# Side-chain recognition between a minibinder and a DUF1893 protein

The starting design is a 91-residue minibinder that lays its first two helices against a helix and nearby loops of its target, a DUF1893 domain-containing protein from a Candidatus Bathyarchaeota archaeon. All structures here are computer models, and all effects on binding are predicted from them rather than measured.

Target: MTIKLDLEIAKDALRKKNLTLVIVKEARVILESRVHGVSAFLEALESLGAKMKGASVADRVVGKAVALLCIHAGVQAVYTITLSLKAKQLLEKHAIYLEWETVVDRILNASGTDVCPFEKAVMETDDPREAYEKLKAFQNQKNAMSSDTKSLYP

Starting design: SLTPEEREDLELAAAVFRRFQREYRRKRRAGELTPEERREYLEMMRFVMRHFAKLGVYVKGDESRYDDDEREVAEEFRREAERRGLREIDV

Structure prediction before any mutation:
């Protein structure tokens, strides 16, 4: 009932405002982002926490990594422009309502030369909890390499 | 009063709801509306109007086009708006 309303709100916001990620719950937009990639979704999940349960997600690109994060978070509906075949299989298996424009075999990196690094990080698991832990670890490793880590303590 | 973010959310939800309302009315006119579709639409209308009431407003719809079921739902929320002193707006 409210699934279709919330998902349409998310789709409209994504397109109208040229966003990459929109999350809607109970007819209210609770997150908008223009940051591309799995990192933005992972940060959204950590920021929203329990609010993700029953939320509807519009994301321009959904591969295996984002699909497993949606399943882990208890998302009720997903819309995407570009959906990987594995993501489609996982979301359908977990009965998450799904709409998409295009299905592709795999999600590539920005240059189109190789599989997206986040997709590689979850290549060997279909377990949502394990995927979440692997994606968090990968994100933390990236952040440590790109920032000053000398101030790890308050 | 509504923050800019609340106004934007309200306007977006209203625009999306109007698309479902047009489809409901099209099916009703064509004799294609099932009892389940009618129930689902009216539940969606109640949900949207409840959401607006939580924001402290009553959104005036196109009441000239309401069928009896829509009018009943709208009257319920109009009475609540009067009781609570909610601000009437047009979107």
């Amino acid at each position: 009932m409210t699934i279709k309303l919330d998902l349409e709100i998310a789709k409209d916001a994504l397109r109208k405002k040229n966003l990459t990620l929109v999350i809607v719950k109970e007819a209210r937009v609770i997150l908008e982002s223009r940051v591309h990639g799995v990192s933005a979704f992972l940060e959204a999940l950590e920021s929203l926490g329990a609010k993700m349960k029953g939320a509807s997600v519009a994301d321009r690109v959904v591969g295996k990594a984002v699909a497993l994060l949606c399943i882990h978070a208890g998302v009720q509906a997903v819309y995407t422009i570009t959906l990987s075949l594995k993501a489609k299989q996982l979301l359908e298996k977990h009965a998450i309502y799904l709409e998409w424009e295009t299905v592709v075999d795999r999600i590539l990196n920005a240059s189109g030369t190789d599989v997206c690094p986040f997709e590689k990080a979850v290549m060997e698991t279909d377990d949502p909890r394990e995927a979440y832990e692997k994606l968090k670890a990968f994100q933390n490793q990236k952040n440590a390499m790109s920032s000053d880590t000398k101030s790890l303590y308050p | 009063s509504l923050t800019p973010e609340e106004r934007e959310d309200l306007e977006l939800a209203a625009a999306v709801f109007r698309r479902f309302q047009r489809e409901y009315r099209r099916k009703r006119r064509a004799g294609e509306l099932t009892p389940e579709e009618r129930r689902e639409y009216l539940e969606m209308m109640r949900f949207v109007m409840r959401h607006f009431a939580k924001l402290g407003v009553y959104v005036k719809g196109d009441e000239s086009r309401y069928d009896d079921d829509e009018r009943e739902v709208a009257e319920e929320f109009r009475r609540e708006a009067e009781r609570r002193g909610l601000r009437e707006i047009d979107v």

On the binder's first helix, Leu12, Val16 and Phe20 cover the target helix from Lys4 to Ala13. Binder Glu8 forms a salt bridge with target Lys17, and binder Arg19 pairs with target Glu8 and Asp12. On the second helix, Met44, Phe47 and Val48 gather around target Leu5, while His51 rests on target Ala27.

Every substitution is made in the binder, and each mutant is compared with the baseline, the best design so far.

## 1. Position 20

With leucine in place of Phe20, predicted association with the target deteriorates sharply. The phenylalanine ring lies across target Lys4, Leu5 and Glu8, whereas the mutant cannot be placed reliably. Leucine is also hydrophobic, so the ring's size or flat shape probably matters.

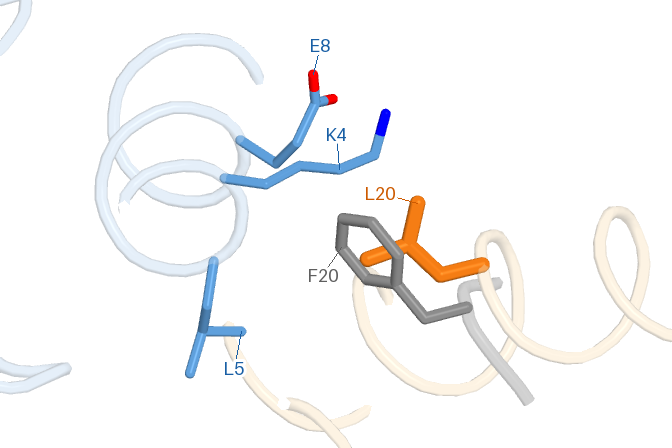
Leucine (orange) in place of binder Phe20 (gray), with target Lys4, Leu5 and Glu8 (blue). Throughout, dashed lines are the polar contacts of just the one model drawn; the text follows the consensus of the predictions, so the two can differ.

## 2. Position 40

What leucine in place of Glu40 does to predicted binding is reduce it greatly, leaving no dependable model of the complex. Glu40, on the second helix, only grazes target Met1, which does not explain so large a loss.

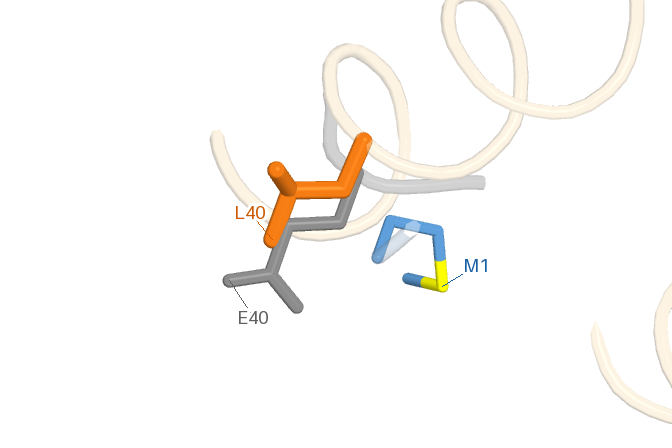
Leucine in place of binder Glu40, with target Met1.

## 3. Position 19

Taken on its own, asparagine in place of Arg19 appears to disfavor modelled binding strongly. Arginine forms salt bridges with target Glu8 and Asp12, and without it no convincing arrangement emerges. Short, neutral asparagine presumably lacks the reach and charge to serve these carboxylates.

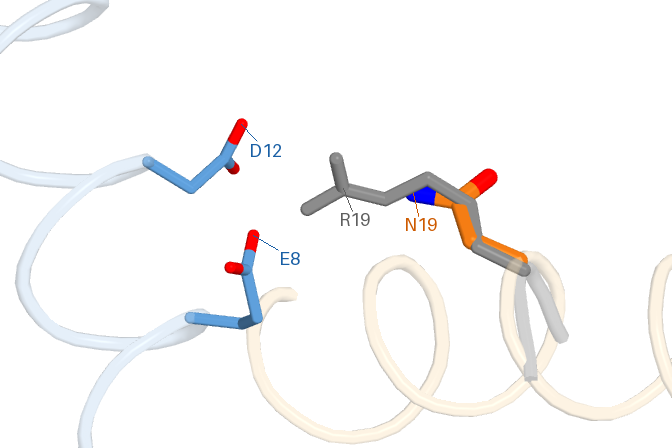
Asparagine in place of binder Arg19, with target Glu8 and Asp12.

## 4. Position 19

Aspartate in place of Arg19 seems to hurt predicted binding badly, and the binder's placement is again uncertain. An acid now replaces the partner of target Glu8 and Asp12, probably turning attraction into repulsion.

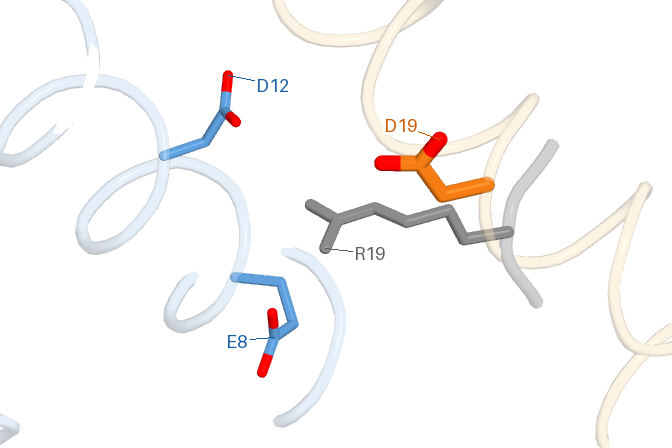
Aspartate in place of binder Arg19, with target Glu8 and Asp12.

## 5. Position 43

In silico, leucine in place of Glu43 should lower affinity for the target. Both side chains lean from the second helix onto target Met1, so the contacts leave the decline unexplained.

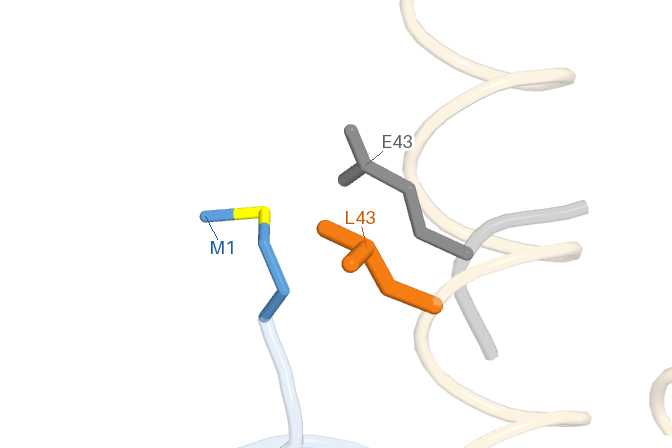
Leucine in place of binder Glu43, with target Met1.

## 6. Positions 16 and 19

With aspartate in place of Val16 and leucine in place of Arg19, computed association deteriorates severely, and no credible complex forms. Val16 nestles among target Leu5, Glu8, Ile9 and Asp12. Aspartate would crowd those acids with like charge just as leucine removes their positive partner, although the two effects cannot be separated.

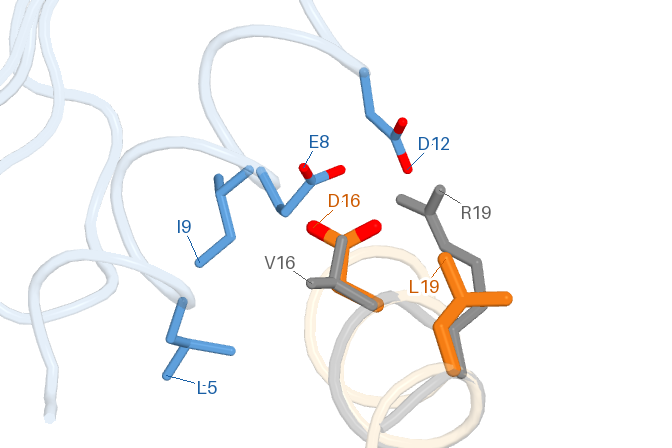
Aspartate and leucine in place of binder Val16 and Arg19, overlaid on the baseline pose with target Leu5, Glu8, Ile9 and Asp12.

## 7. Positions 9 and 13

What lysine in place of Asp9 and serine in place of Ala13 do to predicted binding is essentially nothing. Both original residues, on the first helix, merely brush the target. Lys9 now rests on target Val29, while Ser13 meets target Ile9 and hydrogen-bonds to the Ala27 backbone. Contacts lost by binder Leu12, Val48 and His51 may offset these gains, and the pair is not kept.

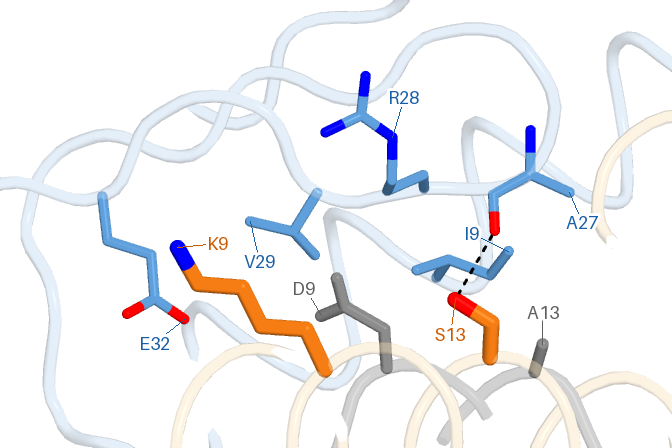
Lysine and serine in place of binder Asp9 and Ala13, with target Ile9, Ala27, Arg28, Val29 and Glu32.

## 8. Positions 8 and 13

Taken together, leucine in place of Glu8 and tyrosine in place of Ala13 appear to disfavor modelled binding heavily, leaving the binder without a defined seat. Leucine cannot keep the salt bridge to target Lys17, and tyrosine may be too bulky beside target Ile9 and Ala27. Either could be responsible.

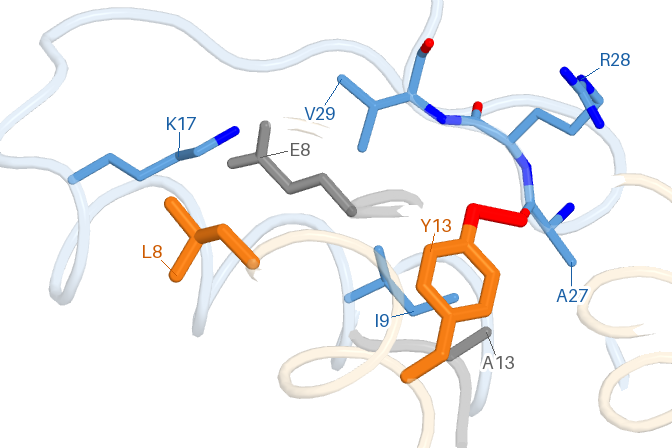
Leucine and tyrosine in place of binder Glu8 and Ala13, with target Ile9, Lys17, Ala27, Arg28 and Val29.

## 9. Position 20

Glutamate in place of Phe20 seems to hurt computed binding greatly, and the mutant docks unreliably. It gives up the ring that covers target Lys4, Leu5 and Glu8, and its carboxylate probably suits neither the leucine nor the acid.

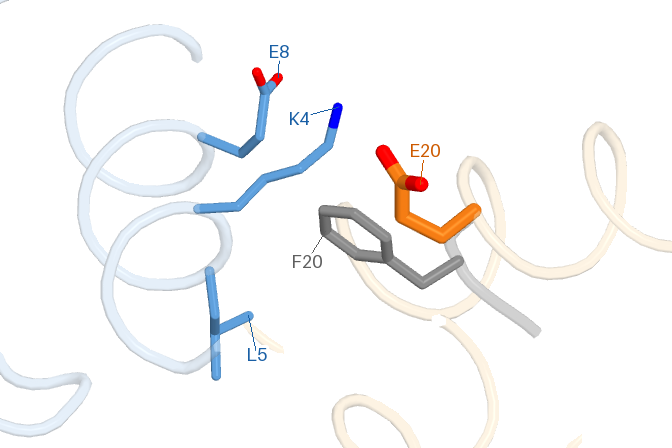
Glutamate in place of binder Phe20, with target Lys4, Leu5 and Glu8.

## 10. Position 47

In silico, glutamate in place of Phe47 should raise affinity substantially, and this mutant becomes the baseline. Phenylalanine simply packs against target Thr2, Leu5, Glu26 and Ala27. Glutamate retains most of that packing and adds hydrogen bonds to the Thr2 side chain and the Thr2 and Ala27 backbones, which apparently outweigh its closeness to target Asp6.

Elsewhere, binder Asp9 bonds to the backbone of target Val29, binder His51 reaches target Arg28, and binder Lys54 pairs with target Glu26. Binder Val48 leaves target Leu5.

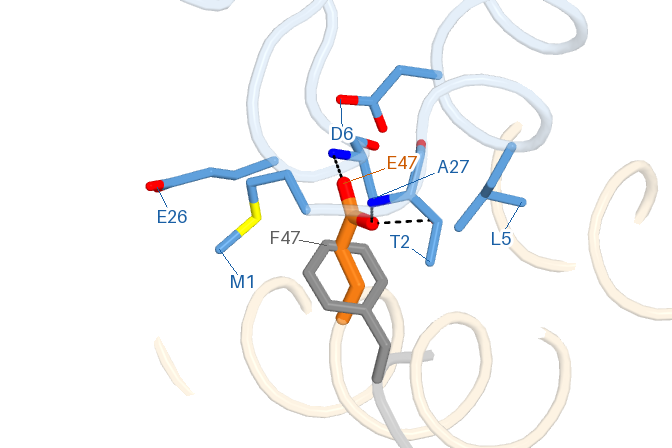
Glutamate in place of binder Phe47, with target Met1, Thr2, Leu5, Asp6, Glu26 and Ala27.

## 11. Positions 16 and 47

With tryptophan in place of Val16 and arginine in place of Glu47, predicted association deteriorates steeply, and no trustworthy pose remains. Tryptophan may overfill valine's space against the target helix, while arginine may fail to reproduce glutamate's hydrogen bonds. Neither substitution is tested alone.

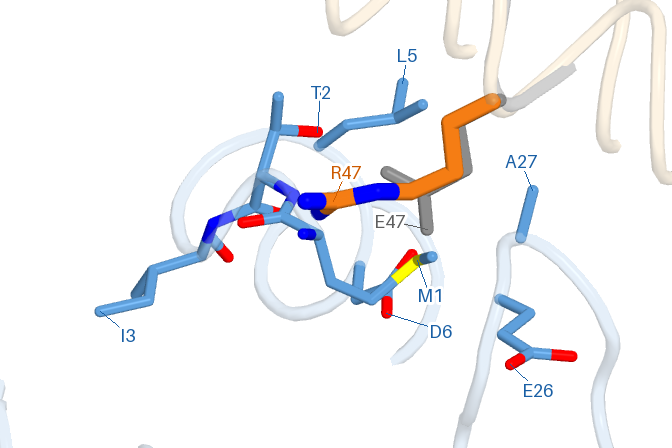
Arginine in place of binder Glu47, overlaid on the baseline pose with target residues including Thr2, Leu5, Asp6, Glu26 and Ala27.

## 12. Position 44

What leucine in place of Met44 does to expected binding is reduce it. Methionine touches target Thr2 and Leu5, whereas leucine touches Ile3 and Leu5 in a shifted pose. Binder Asp9 trades its bond to target Val29 for a salt bridge with Arg28. Binder Val16 gains target Leu5 but loses Asp12, and binder Phe20 loses target Lys4. The branched side chain may seat the helices less well than flexible methionine.

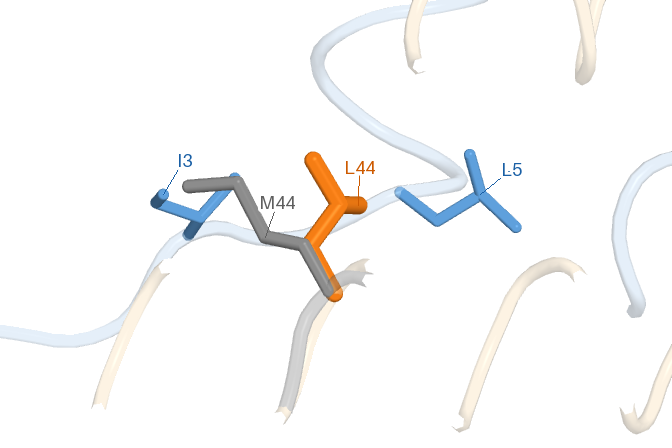
Leucine in place of binder Met44, with target Ile3 and Leu5 and the old binder overlaid on the new pose.

## 13. Position 20

Taken on its own, alanine in place of Phe20 appears to disfavor predicted binding strongly. Its methyl group makes no lasting contact where the ring covered target Lys4, Leu5 and Glu8. Hydrogen bonds from binder Asp9 to target Val29 and from binder Glu47 to the target Thr2 side chain also disappear, suggesting that the ring steadies the wider interface.

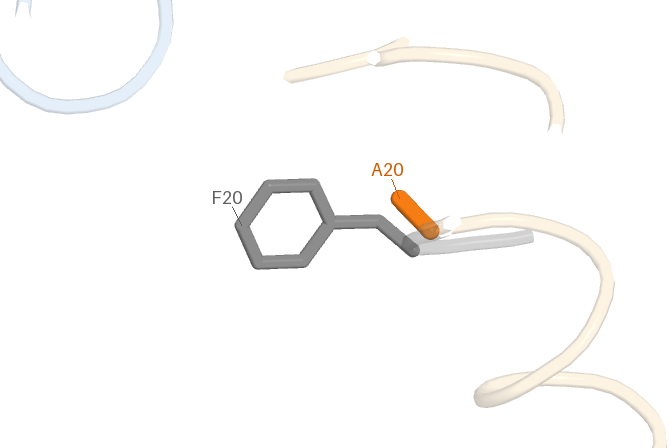
Alanine in place of binder Phe20, with the old binder overlaid on the new pose.

## 14. Position 50

Tyrosine in place of Arg50 seems to do almost nothing to computed binding and is not retained. Neither side chain consistently reaches the target from this site on the second helix, and contacts gained and lost elsewhere apparently balance.

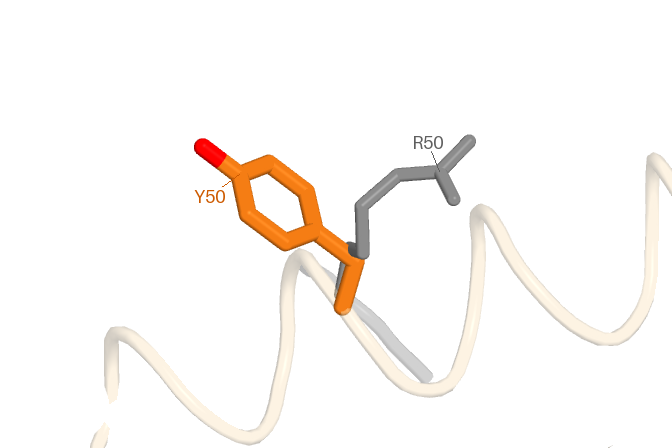
Tyrosine in place of binder Arg50, with the old binder overlaid on the new pose.

## 15. Position 51

In silico, phenylalanine in place of His51 should raise affinity, and it joins Glu47 in the baseline. Both rings lie against target Ala27 and Arg28, but the less polar one may better suit the alanine methyl and the arginine's aliphatic stem. Other contacts also move: target Leu5 gains binder Val16 while losing packing from Phe20 and Glu47.

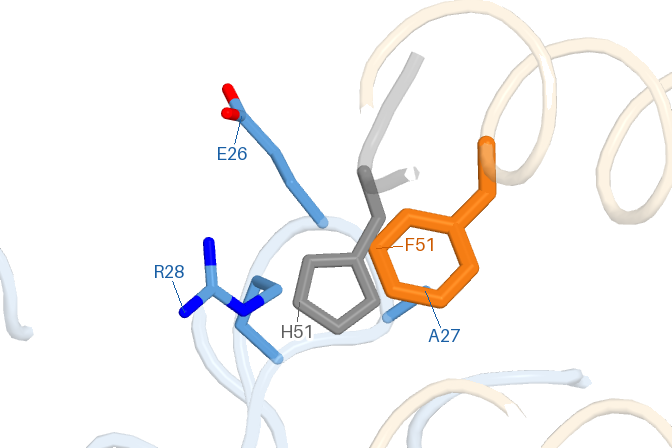
Phenylalanine in place of binder His51, with target Glu26, Ala27 and Arg28.

## 16. Positions 47 and 69

With tyrosine in place of Glu47 and glutamate in place of Asp69, predicted association improves, and both are carried forward. In the preceding baseline, Glu47 only skims target Leu5. Tyrosine fits against target Leu5, Asp6, Glu26 and Ala27, hydrogen-bonding to Asp6 and the Ala27 backbone. Binder Val16 and Phe20 also regain target Asp12 and Leu5, respectively. Position 69, on the third helix, has no persistent contact before or after, so tyrosine is the likelier contributor, though no mutant isolates it.

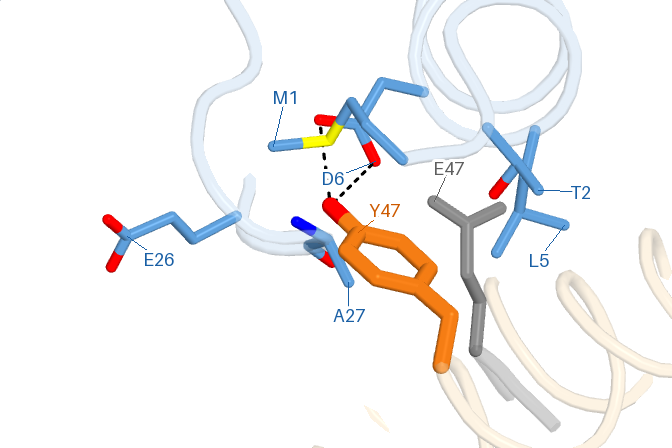
Tyrosine in place of binder Glu47, with target Met1, Thr2, Leu5, Asp6, Glu26 and Ala27.

## 17. Positions 6 and 16

What aspartate in place of Glu6 and lysine in place of Val16 do to modelled binding is reduce it drastically, leaving the complex ill defined. Binder Glu6 scarcely meets target Arg28, whereas Val16 is central. A long, charged side chain against target Leu5 and Ile9 is the more plausible cause, but this remains unproven.

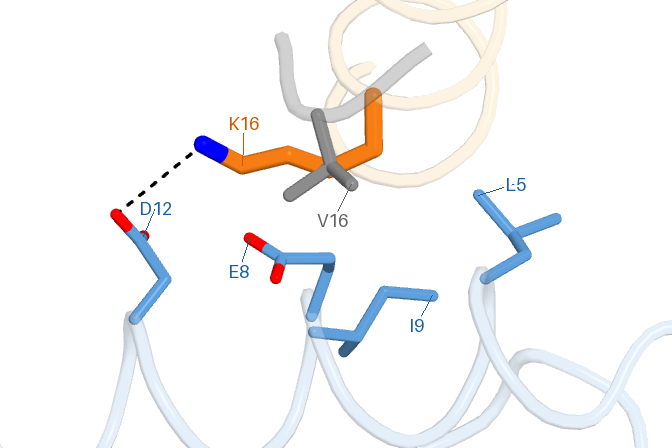
Lysine in place of binder Val16, with target Leu5, Glu8, Ile9 and Asp12.

## 18. Position 64

Taken on its own, aspartate in place of Ser64 appears neutral for predicted binding. Neither residue at this loop position engages the target steadily, and the baseline stands.

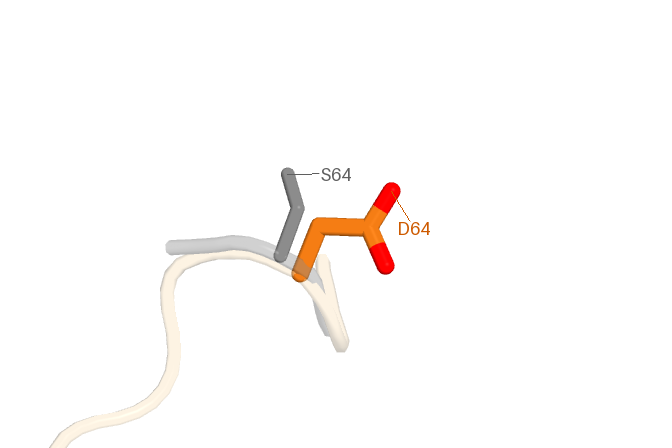
Aspartate in place of binder Ser64.

## The resulting design and what the target favors

The best design is mutant 16, which differs from the start by tyrosine in place of Phe47, phenylalanine in place of His51 and glutamate in place of Asp69. It is predicted to bind far better than the starting design, through a confidently modelled interface.

Final design: SLTPEEREDLELAAAVFRRFQREYRRKRRAGELTPEERREYLEMMRYVMRFFAKLGVYVKGDESRYDDEEREVAEEFRREAERRGLREIDV

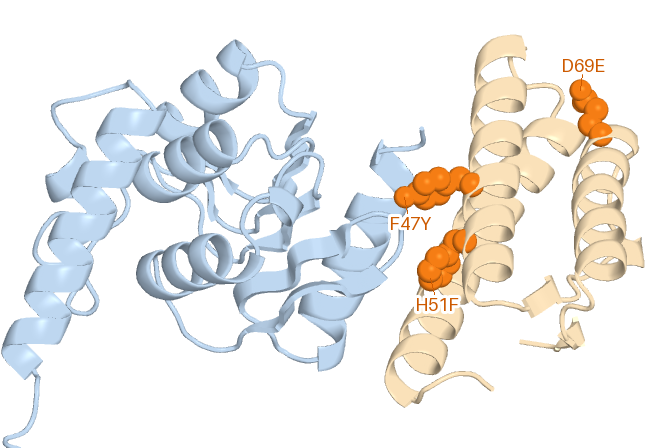
The final complex, with the target pale blue, the binder pale orange and the side chains that differ from the start as orange spheres.

On the binder's first helix, the predictions favor a compact hydrophobic residue at 16, a long positive side chain at 19 and an aromatic ring at 20. Together these cover target Leu5 and Ile9 and complement target Glu8 and Asp12. Acids at binder positions 8 and 9 pair with target Lys17 and Arg28, although position 9 appears tolerant.

On the second helix, the predictions favor methionine at 44, which joins Val48 against target Leu5, and a nonpolar ring at 51 over target Ala27 and Arg28. Position 47 seems best served by a side chain that both packs and forms hydrogen bonds, notably to the backbone of target Ala27.

They disfavor shrinking or charging Phe20, replacing Arg19 with a short neutral or acidic residue, and putting leucine at 40, 43 or 44. Charge or bulk at binder position 16 also looks best avoided, though that evidence comes only from paired substitutions.